Scientist: The target is an SCP2 domain-containing protein: MPTVIEIFNEVHSRLTEPGKVGNTTGAYQFDLSGDEGGPFHIVIRDGVGEAGAGAAENPNTTISMSAADFVGLATGKLDPTMAFMTGKLKVRGDMALAMKLQNLLR

The starting nanobody, numbered sequentially along its chain, is: EVQLVESGGGLVQPGGSLRLSCAASDYTHSIKATGWYRQAPGKGREFVAAIDRSGSTEYADSVKGRFTISRDNSKNTVYLQMNSLRAEDTAVYYCAAIVITGDLYFYWGQGTQVTVSS

Backbone model:
Amino acid sequence: MPTVIEIFNEVHSRLTEPGKVGNTTGAYQFDLSGDEGGPFHIVIRDGVGEAGAGAAENPNTTISMSAADFVGLATGKLDPTMAFMTGKLKVRGDMALAMKLQNLLR
Amino acid sequence: EVQLVESGGGLVQPGGSLRLSCAASDYTHSIKATGWYRQAPGKGREFVAAIDRSGSTEYADSVKGRFTISRDNSKNTVYLQMNSLRAEDTAVYYCAAIVITGDLYFYWGQGTQVTVSS
Repeated sequence: MPTVIEIFNEVHSRLTEPGKVGNTTGAYQFDLSGDEGGPFHIVIRDGVGEAGAGAAENPNTTISMSAADFVGLATGKLDPTMAFMTGKLKVRGDMALAMKLQNLLR
Repeated sequence: EVQLVESGGGLVQPGGSLRLSCAASDYTHSIKATGWYRQAPGKGREFVAAIDRSGSTEYADSVKGRFTISRDNSKNTVYLQMNSLRAEDTAVYYCAAIVITGDLYFYWGQGTQVTVSS
């Protein structure tokens, strides 16, 4: 199982290459709880950007979930729609942007 | 627009069973997931069970092994079979559906009362 840090490092790597994650634009804040938790961010303009530890400055959407559930989301063990329905994934802000998260983590 | 109509609630003794139905109108092909939530007096609405388009299911820990969610696509209906009912299951049960057509839409039914009383 990858760690949270490894997941964000992989996302960051893909964001440095145009076209790897489509043409999404937006700022994500992740408030992950539990072991490996803490604030993380993904900031993208036209599919290029950066990801890593630390809060986003002006996030368009804030996603709250446990770090364990986040790893499940990134590895395909947890569907984002079901995570939202069950309350494992909470969204504050832009819901449509939040639902594109699956595309970023794969 | 999706309209959701719940039915099947009522009064039942502890240990008894009920089956709730949630009939969906129009745009059922756009529904990504359908689920059940419940709200007891003076409490917040809580998740009970959900089923997605692929047939995968999720349950709240408090109902696992007692409740079963299922779907009949020919009737555009989702069911919640509730067995081994307890007083703690007394609540208004709401059907909900998630539709994603660019934006996320969350639709609620009007609710059906389930009362478990000795």

All structures and outcomes here are computed predictions, with no experiment to confirm them.

What do K32R and A33V, in the binder's CDR1, do in the first round?

Colleague: Predicted affinity holds about level, so neither is kept. Arginine rests against target T81, which lysine only grazes, and valine adds target T81 and M82 to alanine's contact with M85. The extra contact brings no clear gain.

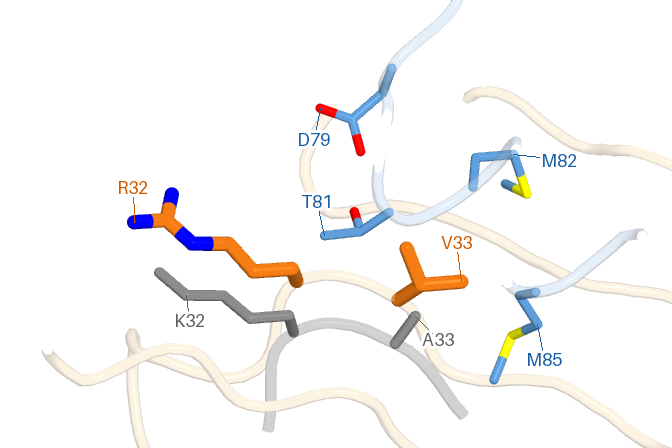
A33V and K32R beside target D79, T81, M82 and M85, with old side chains gray, new ones orange and target residues blue. These views use one predicted model apiece and draw its polar contacts as dashes; only those that persist from model to model count as bonds in the text.

Scientist: What about A33G in CDR1, D52S in CDR2 and I98D in CDR3?

Colleague: That ranks far worse. The original residues together cover target T81, M82, F84 and M85, while the variant has no reliable placement. Removing side-chain bulk and putting a charge against a greasy patch could both hurt, but their effects can't be separated.

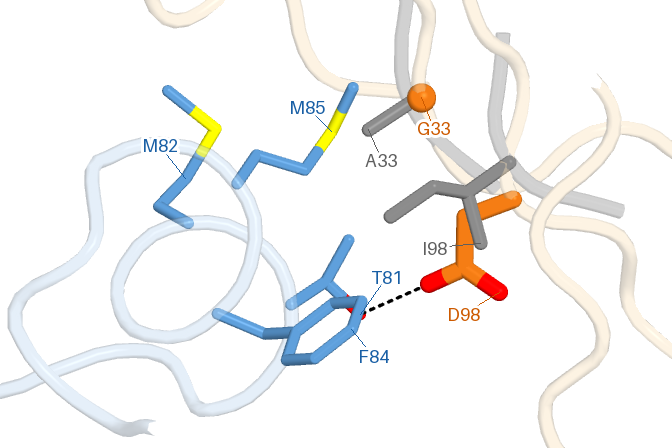
I98D and A33G with target T81, M82, F84 and M85.

Scientist: And L104I alone, in CDR3?

Colleague: The ranking hardly moves, and leucine stays. It touches target M95 and M99, whereas isoleucine keeps only M99, so that M95 contact seems dispensable here.

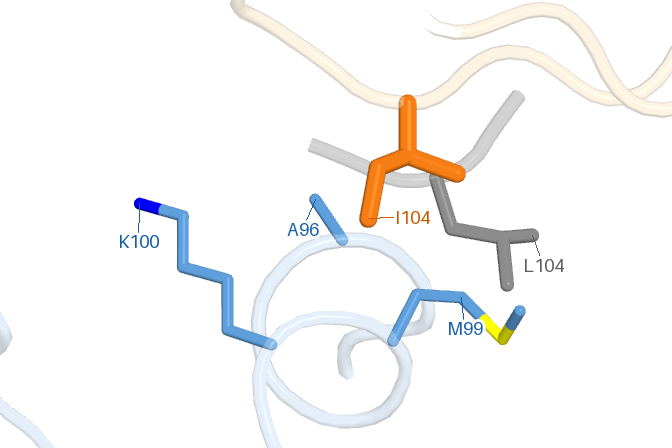
L104I near target A96, M99 and K100, with the old binder laid onto the new pose.

Scientist: How does I98A fare in the same loop?

Colleague: Predicted affinity is essentially unchanged, so I98 remains. Isoleucine lies against target T81, F84 and M85; alanine merely brushes T81 and M85, and binder L104 loses target M95. The contacts don't explain why this costs so little.

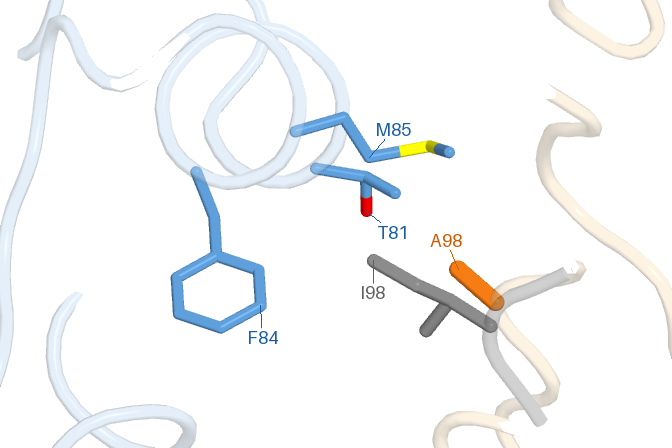
I98A with target T81, F84 and M85.

Scientist: Suppose A33V is paired with F106R in CDR3?

Colleague: Predicted affinity rises, and both edits enter the working design. Valine again extends from target M85 to T81 and M82. Arginine keeps phenylalanine's packing against target F84 and adds a hydrogen bond to its backbone, which a phenyl ring cannot donate. Target M85 also trades packing with binder Y37 and A50 for binder A96. Since A33V brings no gain alongside K32R, F106R may matter more, though neither is tested alone.

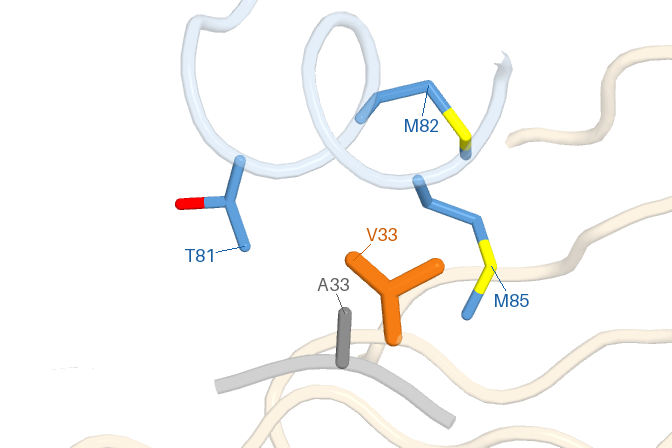
A33V with target T81, M82 and M85.

Scientist: From there, what comes of V33A, S56V in CDR2, L104V and R106K?

Colleague: It ranks about the same, and nothing is adopted. Alanine only skims target T81 and M85, while position 56 stays at the fringe of target M82. V104 holds target M95 and M99 but loses F84, and lysine finds no steady partner. Target M85 returns from binder A96 to binder Y37 and A50, which may offset those losses.

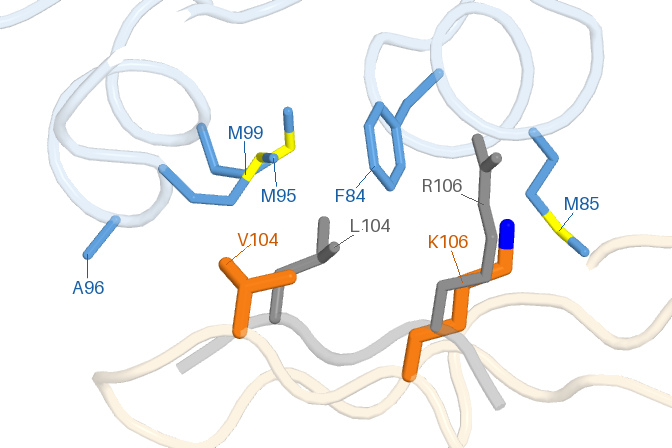
L104V and R106K with target F84, M85, M95, A96 and M99.

Scientist: What does V33Y do by itself?

Colleague: Predicted affinity falls sharply. Valine fits among target T81, M82 and M85, but with tyrosine no credible complex emerges. Alanine and valine are both tolerated, so the space is probably too tight for an aromatic ring.

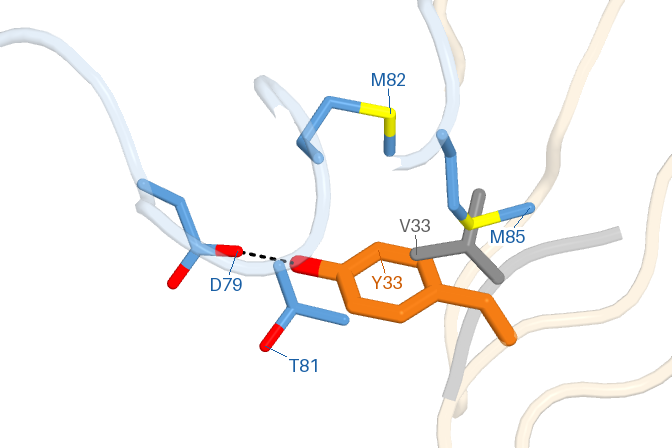
V33Y with target D79, T81, M82 and M85.

Scientist: How about G35W in CDR1, with I51W and S56D in CDR2?

Colleague: The design ranks much worse, and its docking becomes uncertain. Beforehand, G35 just reaches target M85, and I51 and S56 graze target M82. Two tryptophans might crowd the interface or disturb the nanobody's own fold, but the aspartate could also contribute.

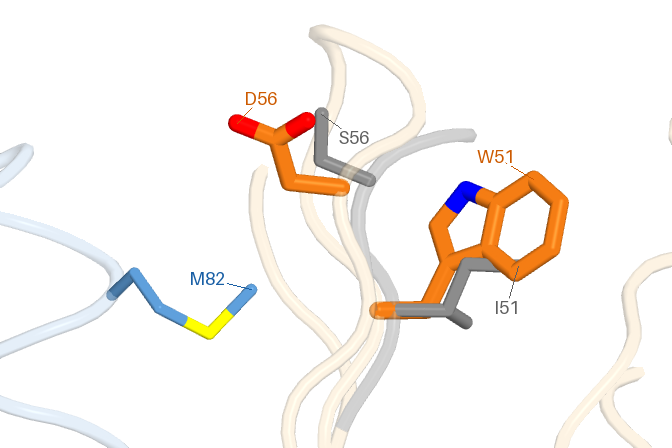
S56D and I51W near target M82, with the variant laid onto the earlier design's pose.

Scientist: What happens with I98V in CDR3?

Colleague: It ranks better, so V98 joins the working design. One carbon shorter, valine gives up target T81 but keeps F84 and M85. Binder Y37 regains its packing against target M85, and binder R106 adds a hydrogen bond to that residue's backbone. The trim may let the neighbours settle closer. Alanine, neutral in the starting design, perhaps removes too much to give a net benefit.

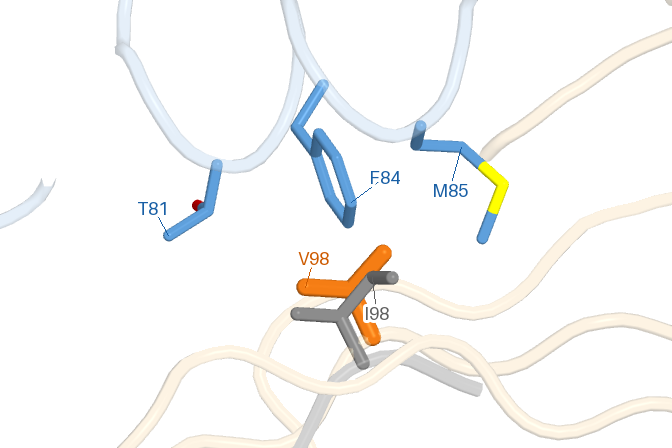
I98V with target T81, F84 and M85.

Scientist: And V98I, D103L, L104M and R106M, all in CDR3?

Colleague: Predicted affinity falls a long way. Isoleucine regains target T81, and M104 keeps leucine's partners, target F84, M95 and M99. However, L103 loosens aspartate's contact with target A96, and M106 replaces the hydrogen bonds to target F84 and M85 with a faint touch. Target M85 shifts from binder A96 to binder F47. Undoing the helpful valine while weakening position 106 plausibly contributes.

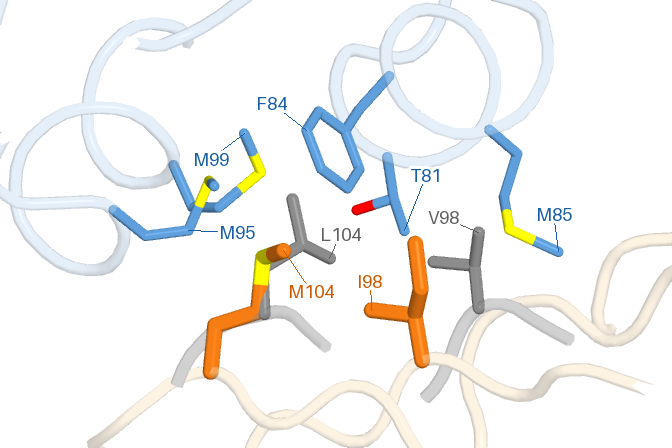
L104M and V98I with target T81, F84, M85, M95 and M99.

Scientist: Where does V33T with G102M in CDR3 land?

Colleague: It ranks far worse than the working design. Threonine keeps target M82 and M85 and turns valine's packing against T81 into a hydrogen bond. Position 102 swaps a glancing contact with target M99 for one with target A96, and binder R106 loses its bond to the target M85 backbone. A hydroxyl may suit this greasy spot poorly, or the loop may need glycine's flexibility.

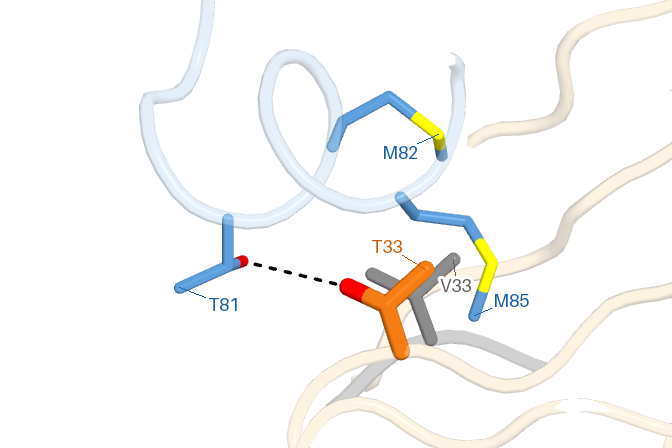
V33T with target T81, M82 and M85.

Scientist: This round combines A50G in CDR2 with I100S, L104A and Y105R in CDR3. What follows?

Colleague: Predicted affinity falls steeply, leaving no dependable binding geometry. In the working design, A50 meets target M82 and L104 covers target F84, M95 and M99, while I100 and Y105 make only marginal contact. Stripping so much nonpolar surface at once is a likely cause.

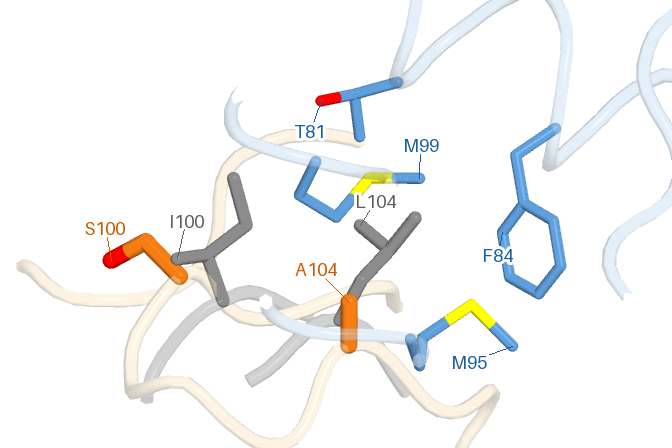
L104A and I100S with target T81, F84, M95 and M99.

Scientist: What of A97R, G102S and L104T, within CDR3?

Colleague: Those also rank far worse, with no trustworthy placement. A97 and G102 originally just skim target M85 and M99, respectively. Arginine may not fit in alanine's space, and threonine is a small, polar substitute for leucine against target F84, M95 and M99.

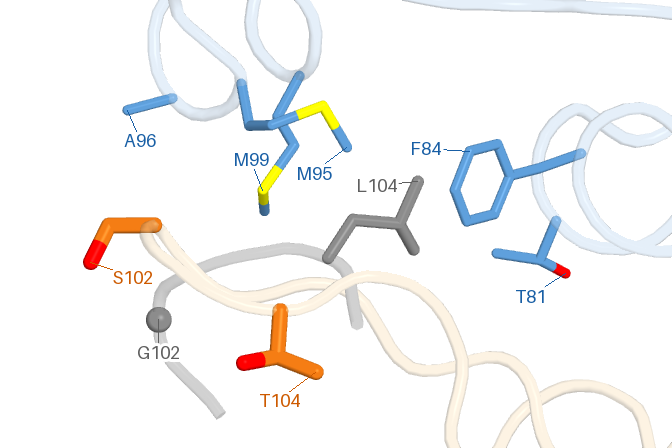
L104T and G102S near target T81, F84, M95, A96 and M99, with the variant laid onto the earlier design's pose.

Scientist: And K32M in CDR1, with A50K and I51Y in CDR2?

Colleague: There is a large fall in predicted affinity, and the new contacts can't be read reliably. Before the edits, K32 leans on target T81, while A50 sits against target M82 and I51 brushes it. A long, charged lysine seems ill suited to alanine's snug position, although it isn't tested separately.

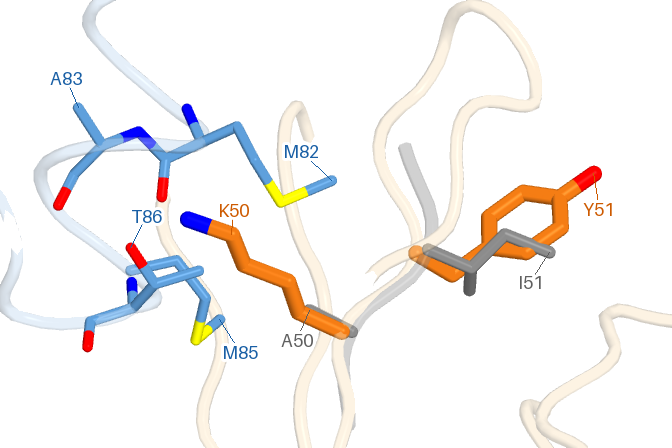
A50K and I51Y near target M82, A83, M85 and T86, with the variant laid onto the earlier design's pose.

Scientist: How do E58S in CDR2 and R106N in CDR3 turn out?

Colleague: Much worse in the ranking, with no convincing pose. Glutamate lies along target M82 and T86, and arginine bonds to the backbone of target F84 and M85. Both replacements are shorter and may fail to span those gaps.

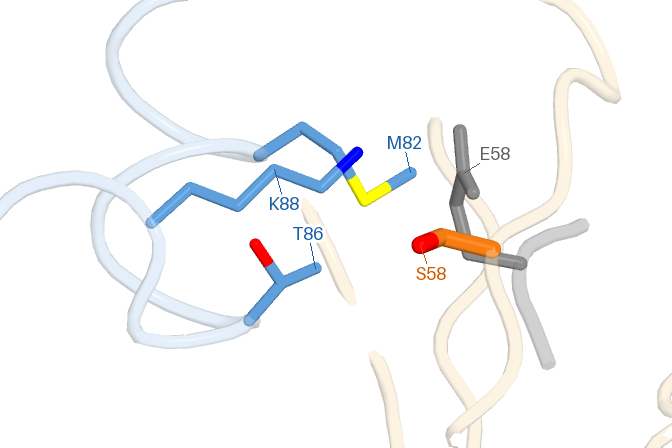
E58S with target M82, T86 and K88.

Scientist: What if D103I accompanies R106M?

Colleague: Predicted affinity stays about where it is, as does the working design. Isoleucine preserves the contact with target A96, and methionine packs against target F84 and M85 in place of arginine's hydrogen bonds. Packing can apparently substitute, so R106M alone is unlikely to explain the earlier fall in the round containing it.

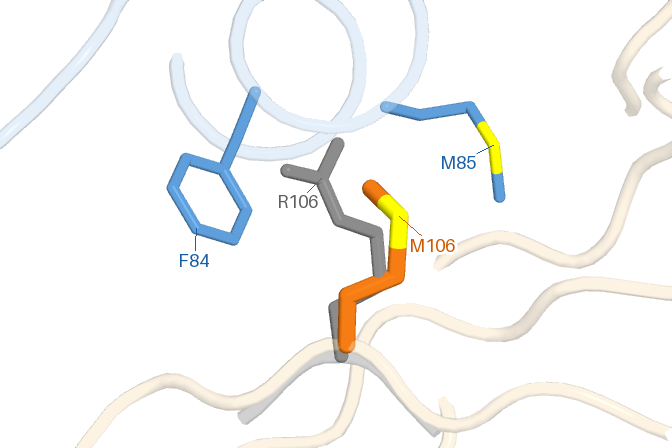
R106M with target F84 and M85.

Scientist: What is the effect of K32R, L104M and Y105S?

Colleague: The design ranks better, and all three are carried forward. Methionine keeps leucine's contacts with target F84, M95 and M99 and adds T81, perhaps because its unbranched chain adapts to the surface. R32 rests on target T81 as lysine does, and S105, like tyrosine, hardly reaches target F84. L104M also appears in a much poorer combination, so it can't simply take the credit.

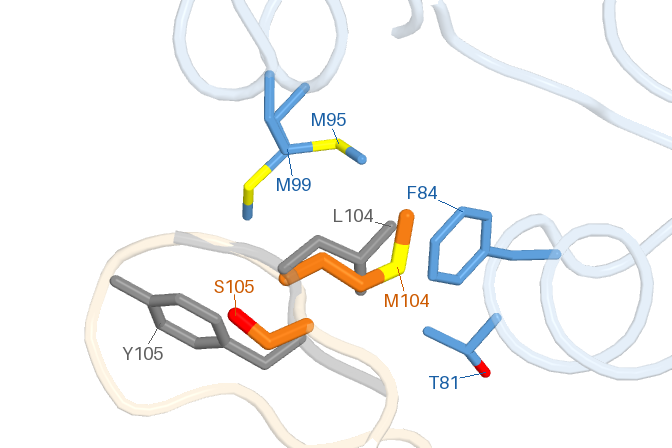
L104M and Y105S with target T81, F84, M95 and M99.

Scientist: And S56G in CDR2, with I100E, D103P and R106K in CDR3?

Colleague: Predicted affinity rises, and the working design takes all four. G56 and E100 remain peripheral. Proline moves position 103 from target A96 to M95, possibly by reshaping the loop. Lysine packs against target F84 and M85, which arginine by now only grazes.

Elsewhere, binder R32 gains a salt bridge to target D79 and a hydrogen bond to target Q102, and binder F47 picks up target M85. Binder V98 loses target M85, and binder M104 stops packing against target T81 and M95. The gain may come from this wider resettling.

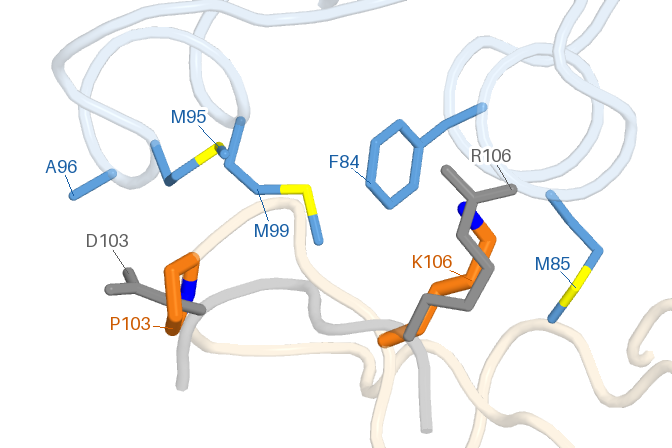
D103P and R106K with target F84, M85, M95, A96 and M99.

Scientist: Which design is best overall?

Colleague: That one, carrying K32R, A33V, S56G, I98V, I100E, D103P, L104M, Y105S and F106K. It ranks far better than the start, with moderate confidence in its predicted interface. Its sequence is: EVQLVESGGGLVQPGGSLRLSCAASDYTHSIRVTGWYRQAPGKGREFVAAIDRSGGTEYADSVKGRFTISRDNSKNTVYLQMNSLRAEDTAVYYCAAVVETGPMSKYWGQGTQVTVSS

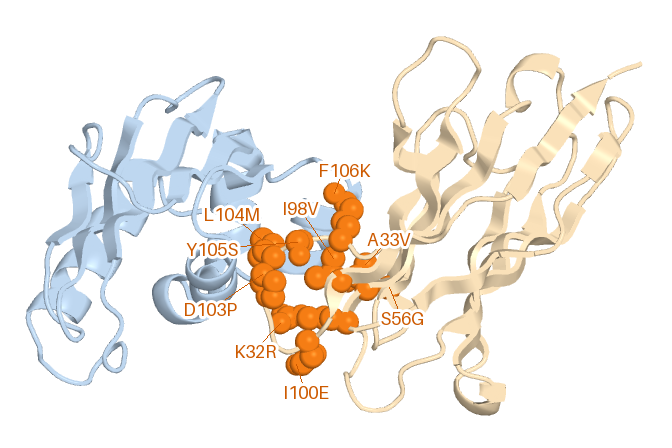
The whole final complex, with the target pale blue, the binder pale orange and side chains that differ from the start as orange spheres.

Scientist: So what does this target want from a binder?

Colleague: The predictions favor close, nonpolar cover of its methionine-rich helical surface. Compact binder residues do well at the centre: V33 against target T81, M82 and M85, A50 against target M82, binder A96 against target M85, and V98 against target T81 and F84.

Binder position 104 suits a hydrophobic chain. In the best design its methionine reaches target P80, F84, V91, A98 and M99, while its backbone hydrogen-bonds to that of target M95. Binder position 106 suits a long chain that packs against target F84 and M85 or bonds to their backbone; arginine, lysine and methionine each serve in some settings.

Around these, framework Y37 bonds to the target M85 backbone, framework F47 covers target M85 and T86, and binder D52 and E58 lie against target M82. Binder R32 supplies polar links to target D79, T81 and Q102.

The clearest thing to avoid is a bulky ring at binder position 33. Less certainly, since the edits come in groups, the predictions disfavor large or charged replacements at 35, 50, 97 and 98, aromatics at 51, alanine or threonine at 104, and shortening 58 and 106 together.